# Side-chain replacements in an antibody Fv against a DUF6457 domain-containing protein

Target, DUF6457 domain-containing protein: MGDFEKWLREASEAVGVDYEVLEPRINDLLDLTKHVAHGPSRPAAPLTAFLVGVSAGKASGSNEEMSAKALESIKSLVSIIEEKYPAAEE

Starting Fv, with VH and VL each numbered sequentially: VH: QVQLLESGGGLVQPGGSLRLSCAASGFTFSDYAMSWVRQAPGKGLEWVSGIQVYEGTTYYADSVKGRFTISRDNSKNTLYLQMNSLRAEDTAVYYCARNRRYSSSFTLLAYWGQGTLVTVSS VL: QSVLTQPPSASGTPGQRVTISCSGSSSNIRLDIESWYQQLPGTAPKLLIYKNNKRASGVPDRFSGSKSGTSASLAISGLQSEDEADYYCSAQDVNTNLAVFGGGTKLTVL

Computed backbone of the complex, before any changes:
């Protein structure tokens, strides 16, 4: 696997968060950034991802519980964005 | 209009190999996650494999892991499934499917091809 | 054997409301049921419901989806003969991101 995964593992180590919290949510977070960029605004995308991370960090317990909380938060935010900033359906 | 056209199915002996192709048109191919889904004759749907838009990460059902390889060529707007070590239970119609916009979940398959039949028999 | 359980068949008469259930194992909370598909005889599947309760483009409003806990339900009101088809739910394993389909329900319109 290339530089993308290598960087994320390195970043996870540097900030003291197990990569296993992030790994199942990578695509969900990238989906969220697309929704934010095409809805509210492009600069809001990294800031919204930060809020998801803080919310997940407040969950007590295992890496699995933090990752599940992140997923819950992402789904809630995407739902809000789709409601307030509807895009043309495919 | 979105179109997905599978090809490459046919009759193959157990232990053989086959490569399926899915030609895509009517959308920006590189922006969408894609899947292969199969259906054995008279049976239900089975998700087989998917490939993400983000970094091209690939995913496989346990029943095919290690034997099948999904890939895509964005310059040709084509999705592939290389099937090795084929077994009788791999006999099915194989569908190519495209995700919804902005969605990585392989449960959200918005467009489907017509399917191509693979028969694994002696 | 599917990890998502659907009744193998369902039936109704024109104008009736029919529901089709989909449930994961009570011990497998990782499965997140998200979508429903219709497969008319001799055709490819078609996405009906996504994100539990949203209709795909072109799907009539007599189709609706709902979810409670580890179970989901597809409801068809005002049943019509053209609704005779196989119906599949689909779930994502939230840890592995693999997808699975339910075993399917054959709906007969009497």
């Amino acid at each position: 696997m290339g530089d993308f995964e290598k960087w994320l593992r390195e970043a996870s180590e540097a900030v003291g968060v197990d990569y296993e919290v992030l790994e199942p949510r990578i695509n969900d977070l990238l989906d969220l950034t697309k929704h934010v960029a095409h809805g509210p605004s492009r600069p809001a995308a990294p800031l919204t991802a930060f809020l998801v991370g803080v919310s997940a960090g407040k969950a007590s317990g295992s890496n699995e519980e933090m990752s599940a909380k992140a997923l819950e938060s992402i789904k809630s935010l995407v739902s809000i964005i789709e409601e307030k900033y509807p895009a043309a359906e495919e | 209009q979105v179109q997905l056209l599978e090809s490459g199915g046919g009759l193959v002996q157990p232990g053989g190999s086959l490569r399926l192709s899915c030609a895509a048109s009517g959308f920006t191919f590189s922006d969408y996650a894609m899947s292969w889904v199969r259906q054995a004759p008279g049976k239900g749907l089975e998700w087989v494999s998917g490939i993400q838009v983000y970094e091209g990460t690939t995913y496989y059902a346990d029943s095919v892991k290690g034997r099948f390889t999904i890939s895509r060529d964005n310059s040709k707007n084509t999705l592939y499934l290389q099937m090795n070590s084929l077994r009788a239970e791999d006999t099915a119609v194989y569908y190519c499917a495209r995700n919804r916009r902005y969605s990585s979940s392989f449960t959200l398959l918005a467009y489907w091809g017509q399917g191509t039949l693979v028969t694994v028999s002696s | 054997q599917s990890v998502l359980t659907q009744p193998p068949s369902a039936s109704g008469t024109p104008g009736q409301r029919v529901t089709i259930s989909c449930s994961g194992s009570s011990s497998n909370i990782r499965l997140d049921i998200e979508s429903w598909y219709q497969q008319l005889p001799g055709t490819a599947p078609k996405l009906l419901i996504y994100k539990n309760n949203k209709r795909a483009s072109g799907v009539p409003d007599r189709f609706s989806g709902s979810k409670s806990g580890t179970s989901a339900s597809l409801a068809i009101s005002g049943l019509q003969s053209e609704d005779e088809a196989d119906y599949y739910c689909s779930a994502q394993d939230v840890n592995t991101n693999l997808a699975v389909f339910g075993g399917g329900t054959k709906l007969t319109v009497l």

All structures and binding outcomes described here are computed predictions, not measurements.

## VH Y32N and VH E55W

For the VH Y32N, VH E55W variant, predicted affinity stays level with that of the starting design, which remains the reference. VH E55 in CDR-H2 contacts only target F4, whereas tryptophan spreads over target M1, F4, I26 and L30. However, VH N32 loses the tyrosine's hydrogen bond to target E90, and VH Y54 loses some contact with target L30 and D31. The gains and losses may cancel.

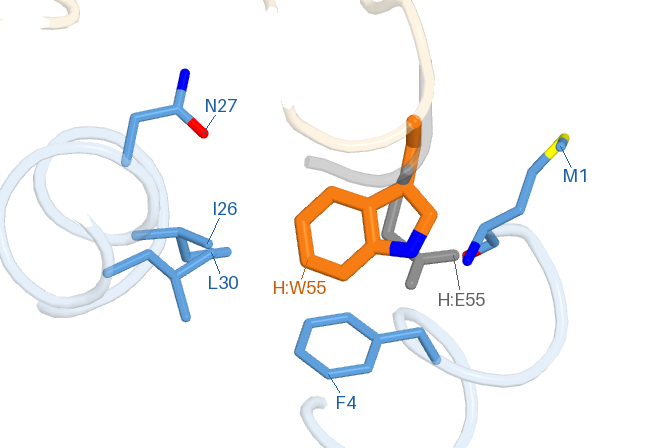
VH E55W beside target M1, F4, I26 and L30, with the old side chain gray, the new one orange and target residues blue. Only one of the repeated predictions is pictured each time, with dashes for its possible hydrogen bonds; the text counts only contacts that most of the models share.

## VL Y50E and VL K51I

The VL Y50E, VL K51I variant shows essentially unchanged predicted binding and is set aside. Framework position VL 50 has no steady target contact with either side chain. In CDR-L2, VL I51 trades the lysine's salt bridge with target E82 for packing against target K75. VL K54 now pairs with E82, which, together with new hydrogen bonds from VL N52 and VH Y111 to the target backbone, may compensate.

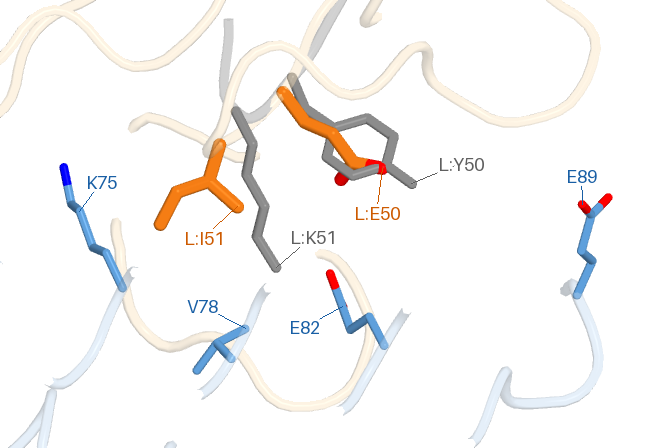
VL K51I and VL Y50E with target K75, V78, E82 and E89.

## VL Q92R

In terms of predicted binding, VL Q92R makes the Fv far superior to the reference, and this variant becomes the new reference. The CDR-L3 glutamine has no stable target contact, while arginine forms a salt bridge with target D28. This new ion pair apparently outweighs any repulsion from target R25 and K75, both close to the arginine, and from VL K67, which now lies near K75.

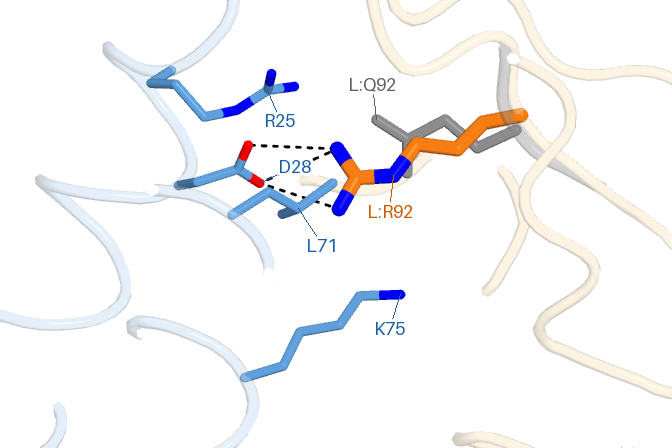
VL Q92R with target R25, D28, L71 and K75.

## VH R101P and VL N95I

The VH R101P, VL N95I variant is modelled to bind about as well as the reference, which is retained. Proline in CDR-H3 still rests against target E90 but cannot form the arginine's salt bridge. Isoleucine in CDR-L3 gives up a hydrogen bond to target E64, keeps packing there and also reaches target P24. Either the lost polar contacts matter little, or the added packing offsets them.

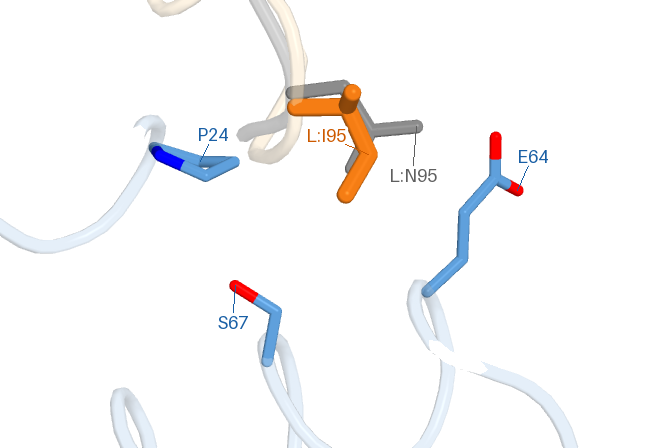
VL N95I with target P24, E64 and S67.

## VH Y102F

For the VH Y102F variant, computed affinity falls relative to the reference. Both rings lie against target K34, H35 and H38, and VH F102 even adds a backbone hydrogen bond to H35, so the local contacts do not explain the decline. The cost may arise at VH Y54, which loses its packing with target N27 and its hydrogen bonds to the backbone of target L30 and D31.

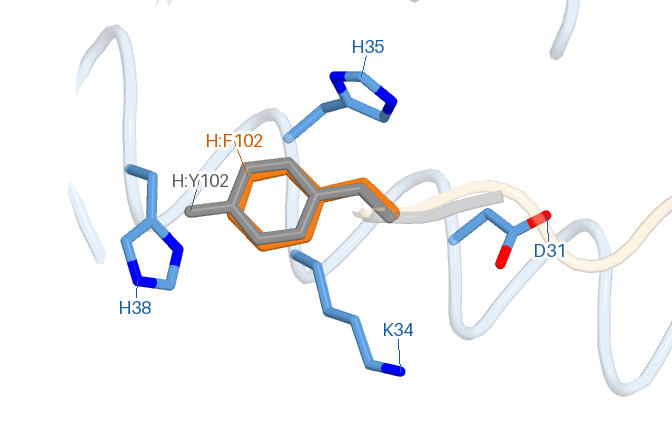
VH Y102F with target D31, K34, H35 and H38.

## VH Y32V and VH S104T

The VH Y32V, VH S104T variant shows much poorer predicted binding. Valine in CDR-H1 loses both the hydrogen bond and the packing that tyrosine provides at target E90. Threonine in CDR-H3 preserves the serine's hydrogen bonds to target D31 and adds packing there, while VL N95 loses its hydrogen bond to target E64. The lost tyrosine contacts or crowding by the extra methyl group could be responsible; this variant cannot separate them.

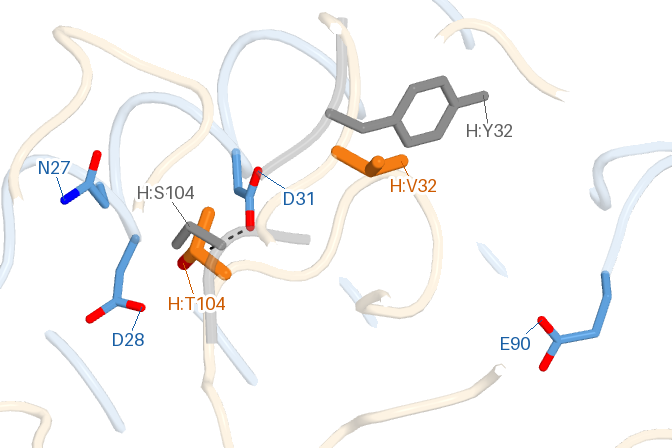
VH S104T and VH Y32V with target N27, D28, D31 and E90.

## VH Y54R and VH S104A

Together, VH Y54R and VH S104A are expected to make the Fv inferior to the reference in binding. VH Y54 lies across target N27, L30, D31 and K34 and hydrogen bonds to L30 and D31, whereas arginine finds no lasting contact. Alanine keeps the backbone hydrogen bond to target D31 but lacks the hydroxyl for the side-chain bond. VH E55 also leaves target F4. Both replacements plausibly loosen the hold on this helix.

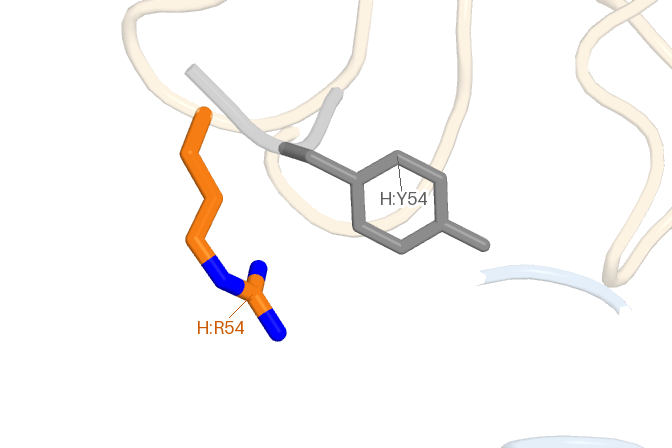
VH Y54R, with the old binder laid onto the new pose and no target residue close enough to draw.

## VL R92E and VL N95S

The VL R92E, VL N95S variant has greatly reduced predicted binding to the target. Glutamate turns the salt bridge with target D28 into an encounter between two negative charges. Serine loses the asparagine's hydrogen bond and packing at target E64 and only grazes target P24. Given the effect of VL Q92R alone, the charge reversal is probably the main cause.

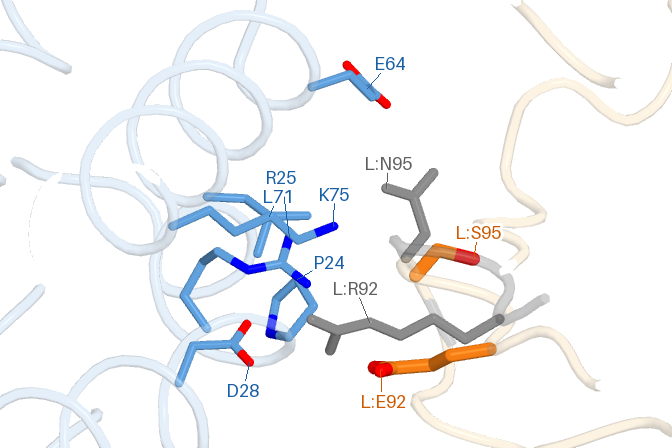
VL R92E and VL N95S with target P24, R25, D28 and E64.

## VL D32S

For the VL D32S variant, predicted affinity drops below that of the reference. The CDR-L1 aspartate forms a salt bridge with target K75, and serine offers only a neutral hydrogen bond, suggesting that this lysine is better served by a negative partner. VH Y54 also loses contacts with target N27 and the backbone of L30 and D31, which may contribute.

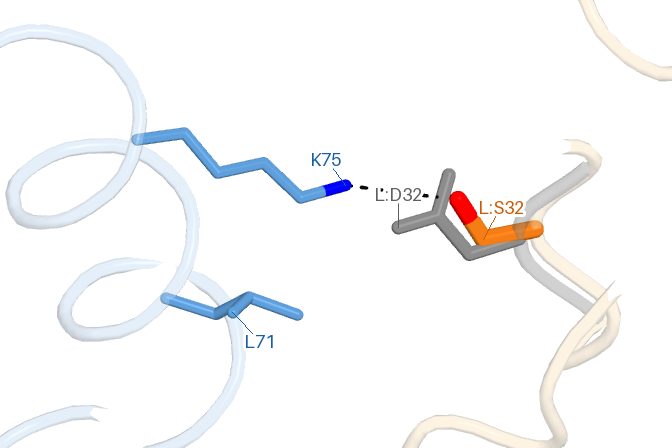
VL D32S with target L71 and K75.

## VH E55Q and VH Y102F

The VH E55Q, VH Y102F variant shows better predicted binding, and both replacements enter the reference. VH Q55 still contacts target F4, and VH F102 still lies against target K34, H35 and H38, while VH R101 loses its salt bridge with target E90. Because VH Y102F alone is unfavorable in the same background, the difference points to VH E55Q. Removing a charge beside a hydrophobic patch may help, although the contacts show no clear gain.

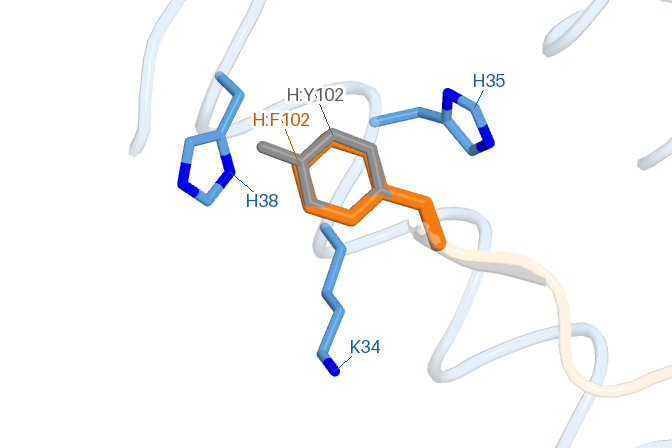
VH Y102F with target K34, H35 and H38.

## VH F102S and VH S104D

In modelled binding, VH F102S with VH S104D leaves the Fv far inferior to the reference. Serine keeps only a hydrogen bond to target K34 where the ring covers K34, H35 and H38. Aspartate puts a negative charge beside target D31 in place of the hydrogen bonds to it. The pose shifts, and VH Q52 and VH Y54 lose contacts. Lost aromatic packing and charge repulsion probably both contribute.

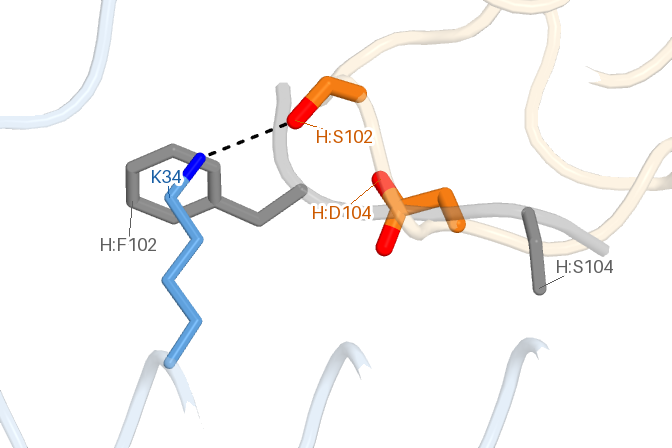
VH F102S and VH S104D with target K34, the old binder laid onto the new pose.

## VL D32E and VL V94T

The VL D32E, VL V94T variant has about the same predicted binding as the reference and is not carried forward. Glutamate maintains the salt bridge with target K75, consistent with charge mattering more than length here. Threonine, similar in shape to valine, preserves both the packing against target L71 and the backbone hydrogen bond to target R25.

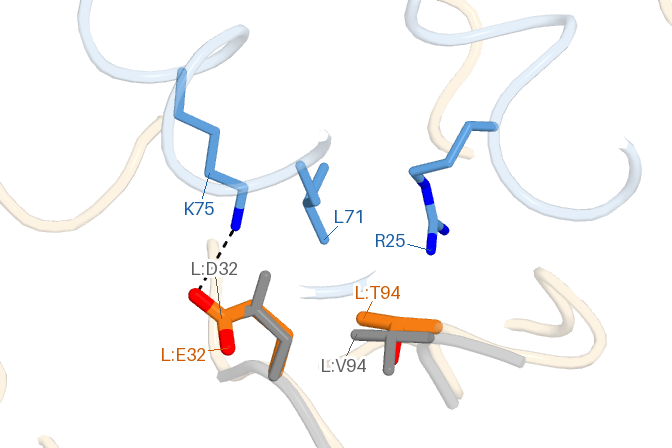
VL V94T and VL D32E with target R25, L71 and K75.

## VH R100Q

For the VH R100Q variant, computed affinity stays level, and the reference keeps its arginine. That CDR-H3 residue forms a salt bridge with target E82, whereas glutamine merely brushes target E90. VL K54 takes up a salt bridge with E82, which may explain why the loss is tolerated.

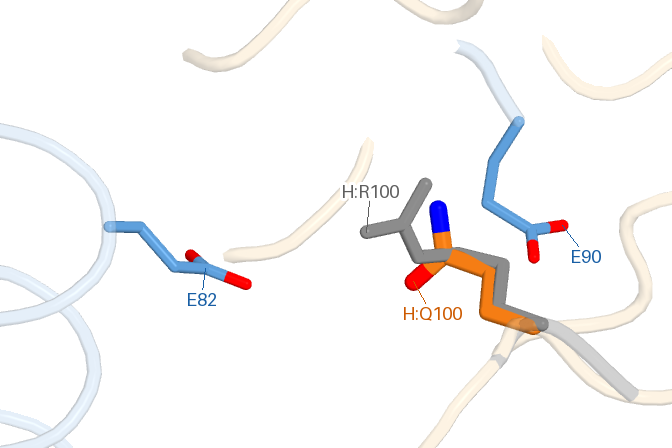
VH R100Q with target E82 and E90.

## VH L108E and VL K51R

The VH L108E, VL K51R variant shows stronger predicted binding and becomes the reference. VL R51 keeps the salt bridge with target E82 and adds packing against target K75 and V78. Target K75 also gains packing from VL E34 and a hydrogen bond from VL N52, and is no longer close to VL R92. Neither side chain at VH 108 contacts the target steadily, so the arginine is the likelier contributor, although the two replacements are not separated here.

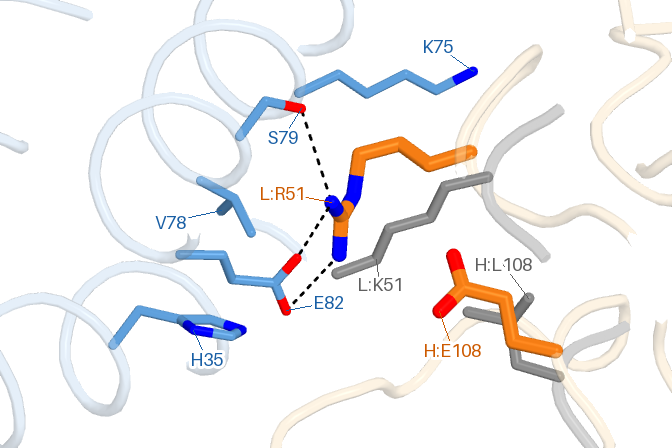
VL K51R and VH L108E with target H35, K75, V78 and E82.

## VL R51Q

VL R51Q is predicted to make the Fv a poorer binder than the reference. Glutamine only skims target V78 and E82, losing the arginine's salt bridge and packing. The added contacts of VL E34 and VL N52 with target K75 also disappear. This single replacement supports a role for a long, positive side chain here.

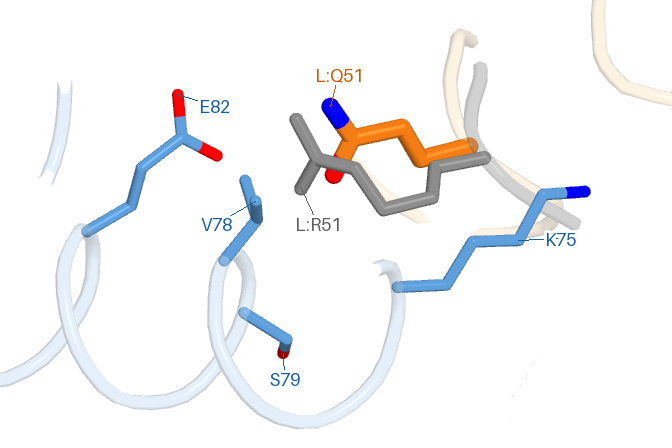
VL R51Q with target K75, V78, S79 and E82.

## VH R101P and VL R51K

The VH R101P, VL R51K variant displays reduced binding in the prediction. Lysine still touches target V78 but loses the packing with target K75 and the salt bridge with target E82, and VL N52 no longer bonds to K75. VH 101 makes only marginal contact before and after. Since proline is tolerated there in an earlier pairing, the return to lysine is the more probable cause.

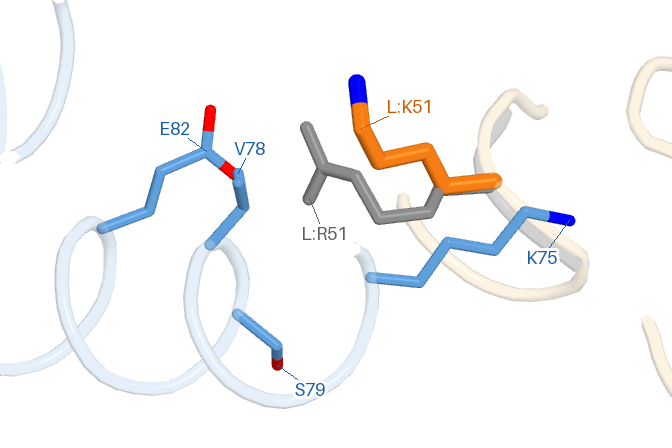
VL R51K with target K75, V78, S79 and E82.

## VH S104Y

For the VH S104Y variant, predicted affinity falls sharply. Tyrosine reaches target N27 and L30 and hydrogen bonds to target K34, but forfeits the serine's backbone and side-chain hydrogen bonds to target D31. VH Y54 also loses its bonds to D31 and its packing with N27. The ring appears too large for this polar network.

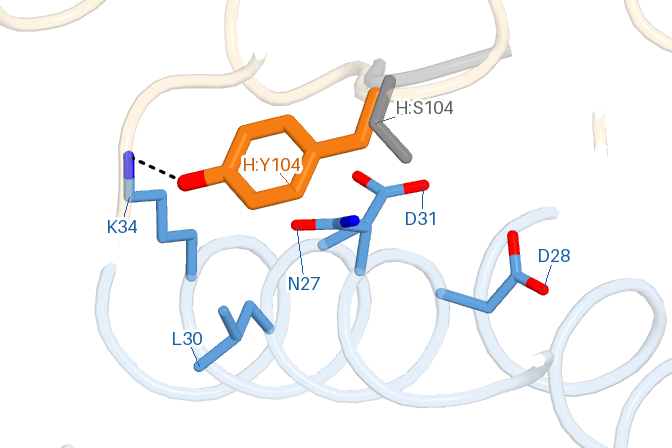
VH S104Y with target N27, L30, D31 and K34.

## VH Q52N

The VH Q52N variant shows essentially unchanged predicted binding, and the reference stands. The CDR-H2 glutamine packs against target N27, which the shorter asparagine scarcely reaches. That contact seems to contribute little.

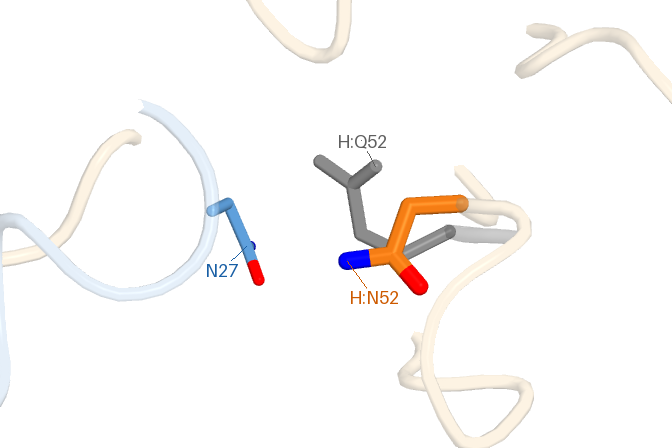
VH Q52N with target N27.

## The final design and what the predictions favor

The best design overall carries VH E55Q, VH Y102F, VH L108E, VL K51R and VL Q92R. It is predicted to bind far better than the starting Fv, with a confidently modelled interface.

Final Fv: VH: QVQLLESGGGLVQPGGSLRLSCAASGFTFSDYAMSWVRQAPGKGLEWVSGIQVYQGTTYYADSVKGRFTISRDNSKNTLYLQMNSLRAEDTAVYYCARNRRFSSSFTELAYWGQGTLVTVSS VL: QSVLTQPPSASGTPGQRVTISCSGSSSNIRLDIESWYQQLPGTAPKLLIYRNNKRASGVPDRFSGSKSGTSASLAISGLQSEDEADYYCSARDVNTNLAVFGGGTKLTVL

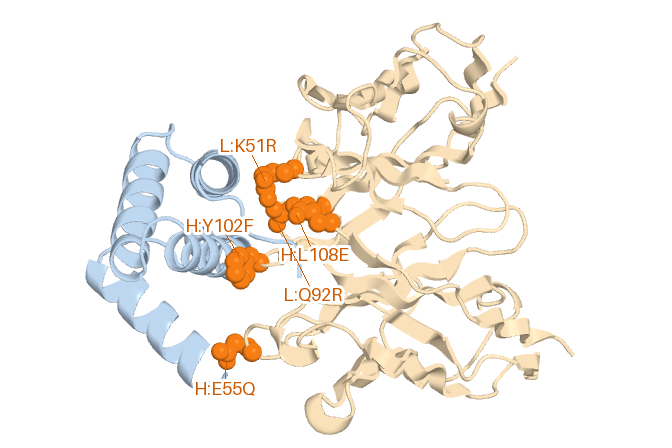
The final complex, with the target pale blue, the binder pale orange and side chains that differ from the start as orange spheres.

On the light chain, the predictions favor charges matched to individual target residues. Arginine at VL 92, opposite target D28, gives the clearest gain. An acid at VL 32, either aspartate or glutamate, joins VL E34 in pairing with target K75. At VL 51, arginine combines a salt bridge to target E82 with packing on K75 and V78, and appears preferable to lysine or glutamine.

On the heavy chain, they favor a close fit along the target helix from N27 to H38: tyrosine at VH 54, a small serine at VH 104 to hydrogen bond with target D31, and an aromatic ring at VH 102 against target K34, H35 and H38. Phenylalanine is favored there only in company with neutral glutamine at VH 55. Tyrosine at VH 32 is a prudent choice for target E90, while VH 52, VH 100 and VH 101 appear more permissive.

The predictions disfavor acids facing target D28 or D31, added bulk at VH 104, loss of the rings at VH 54 and VH 102, and removal of the charges at VL 32 and VL 51.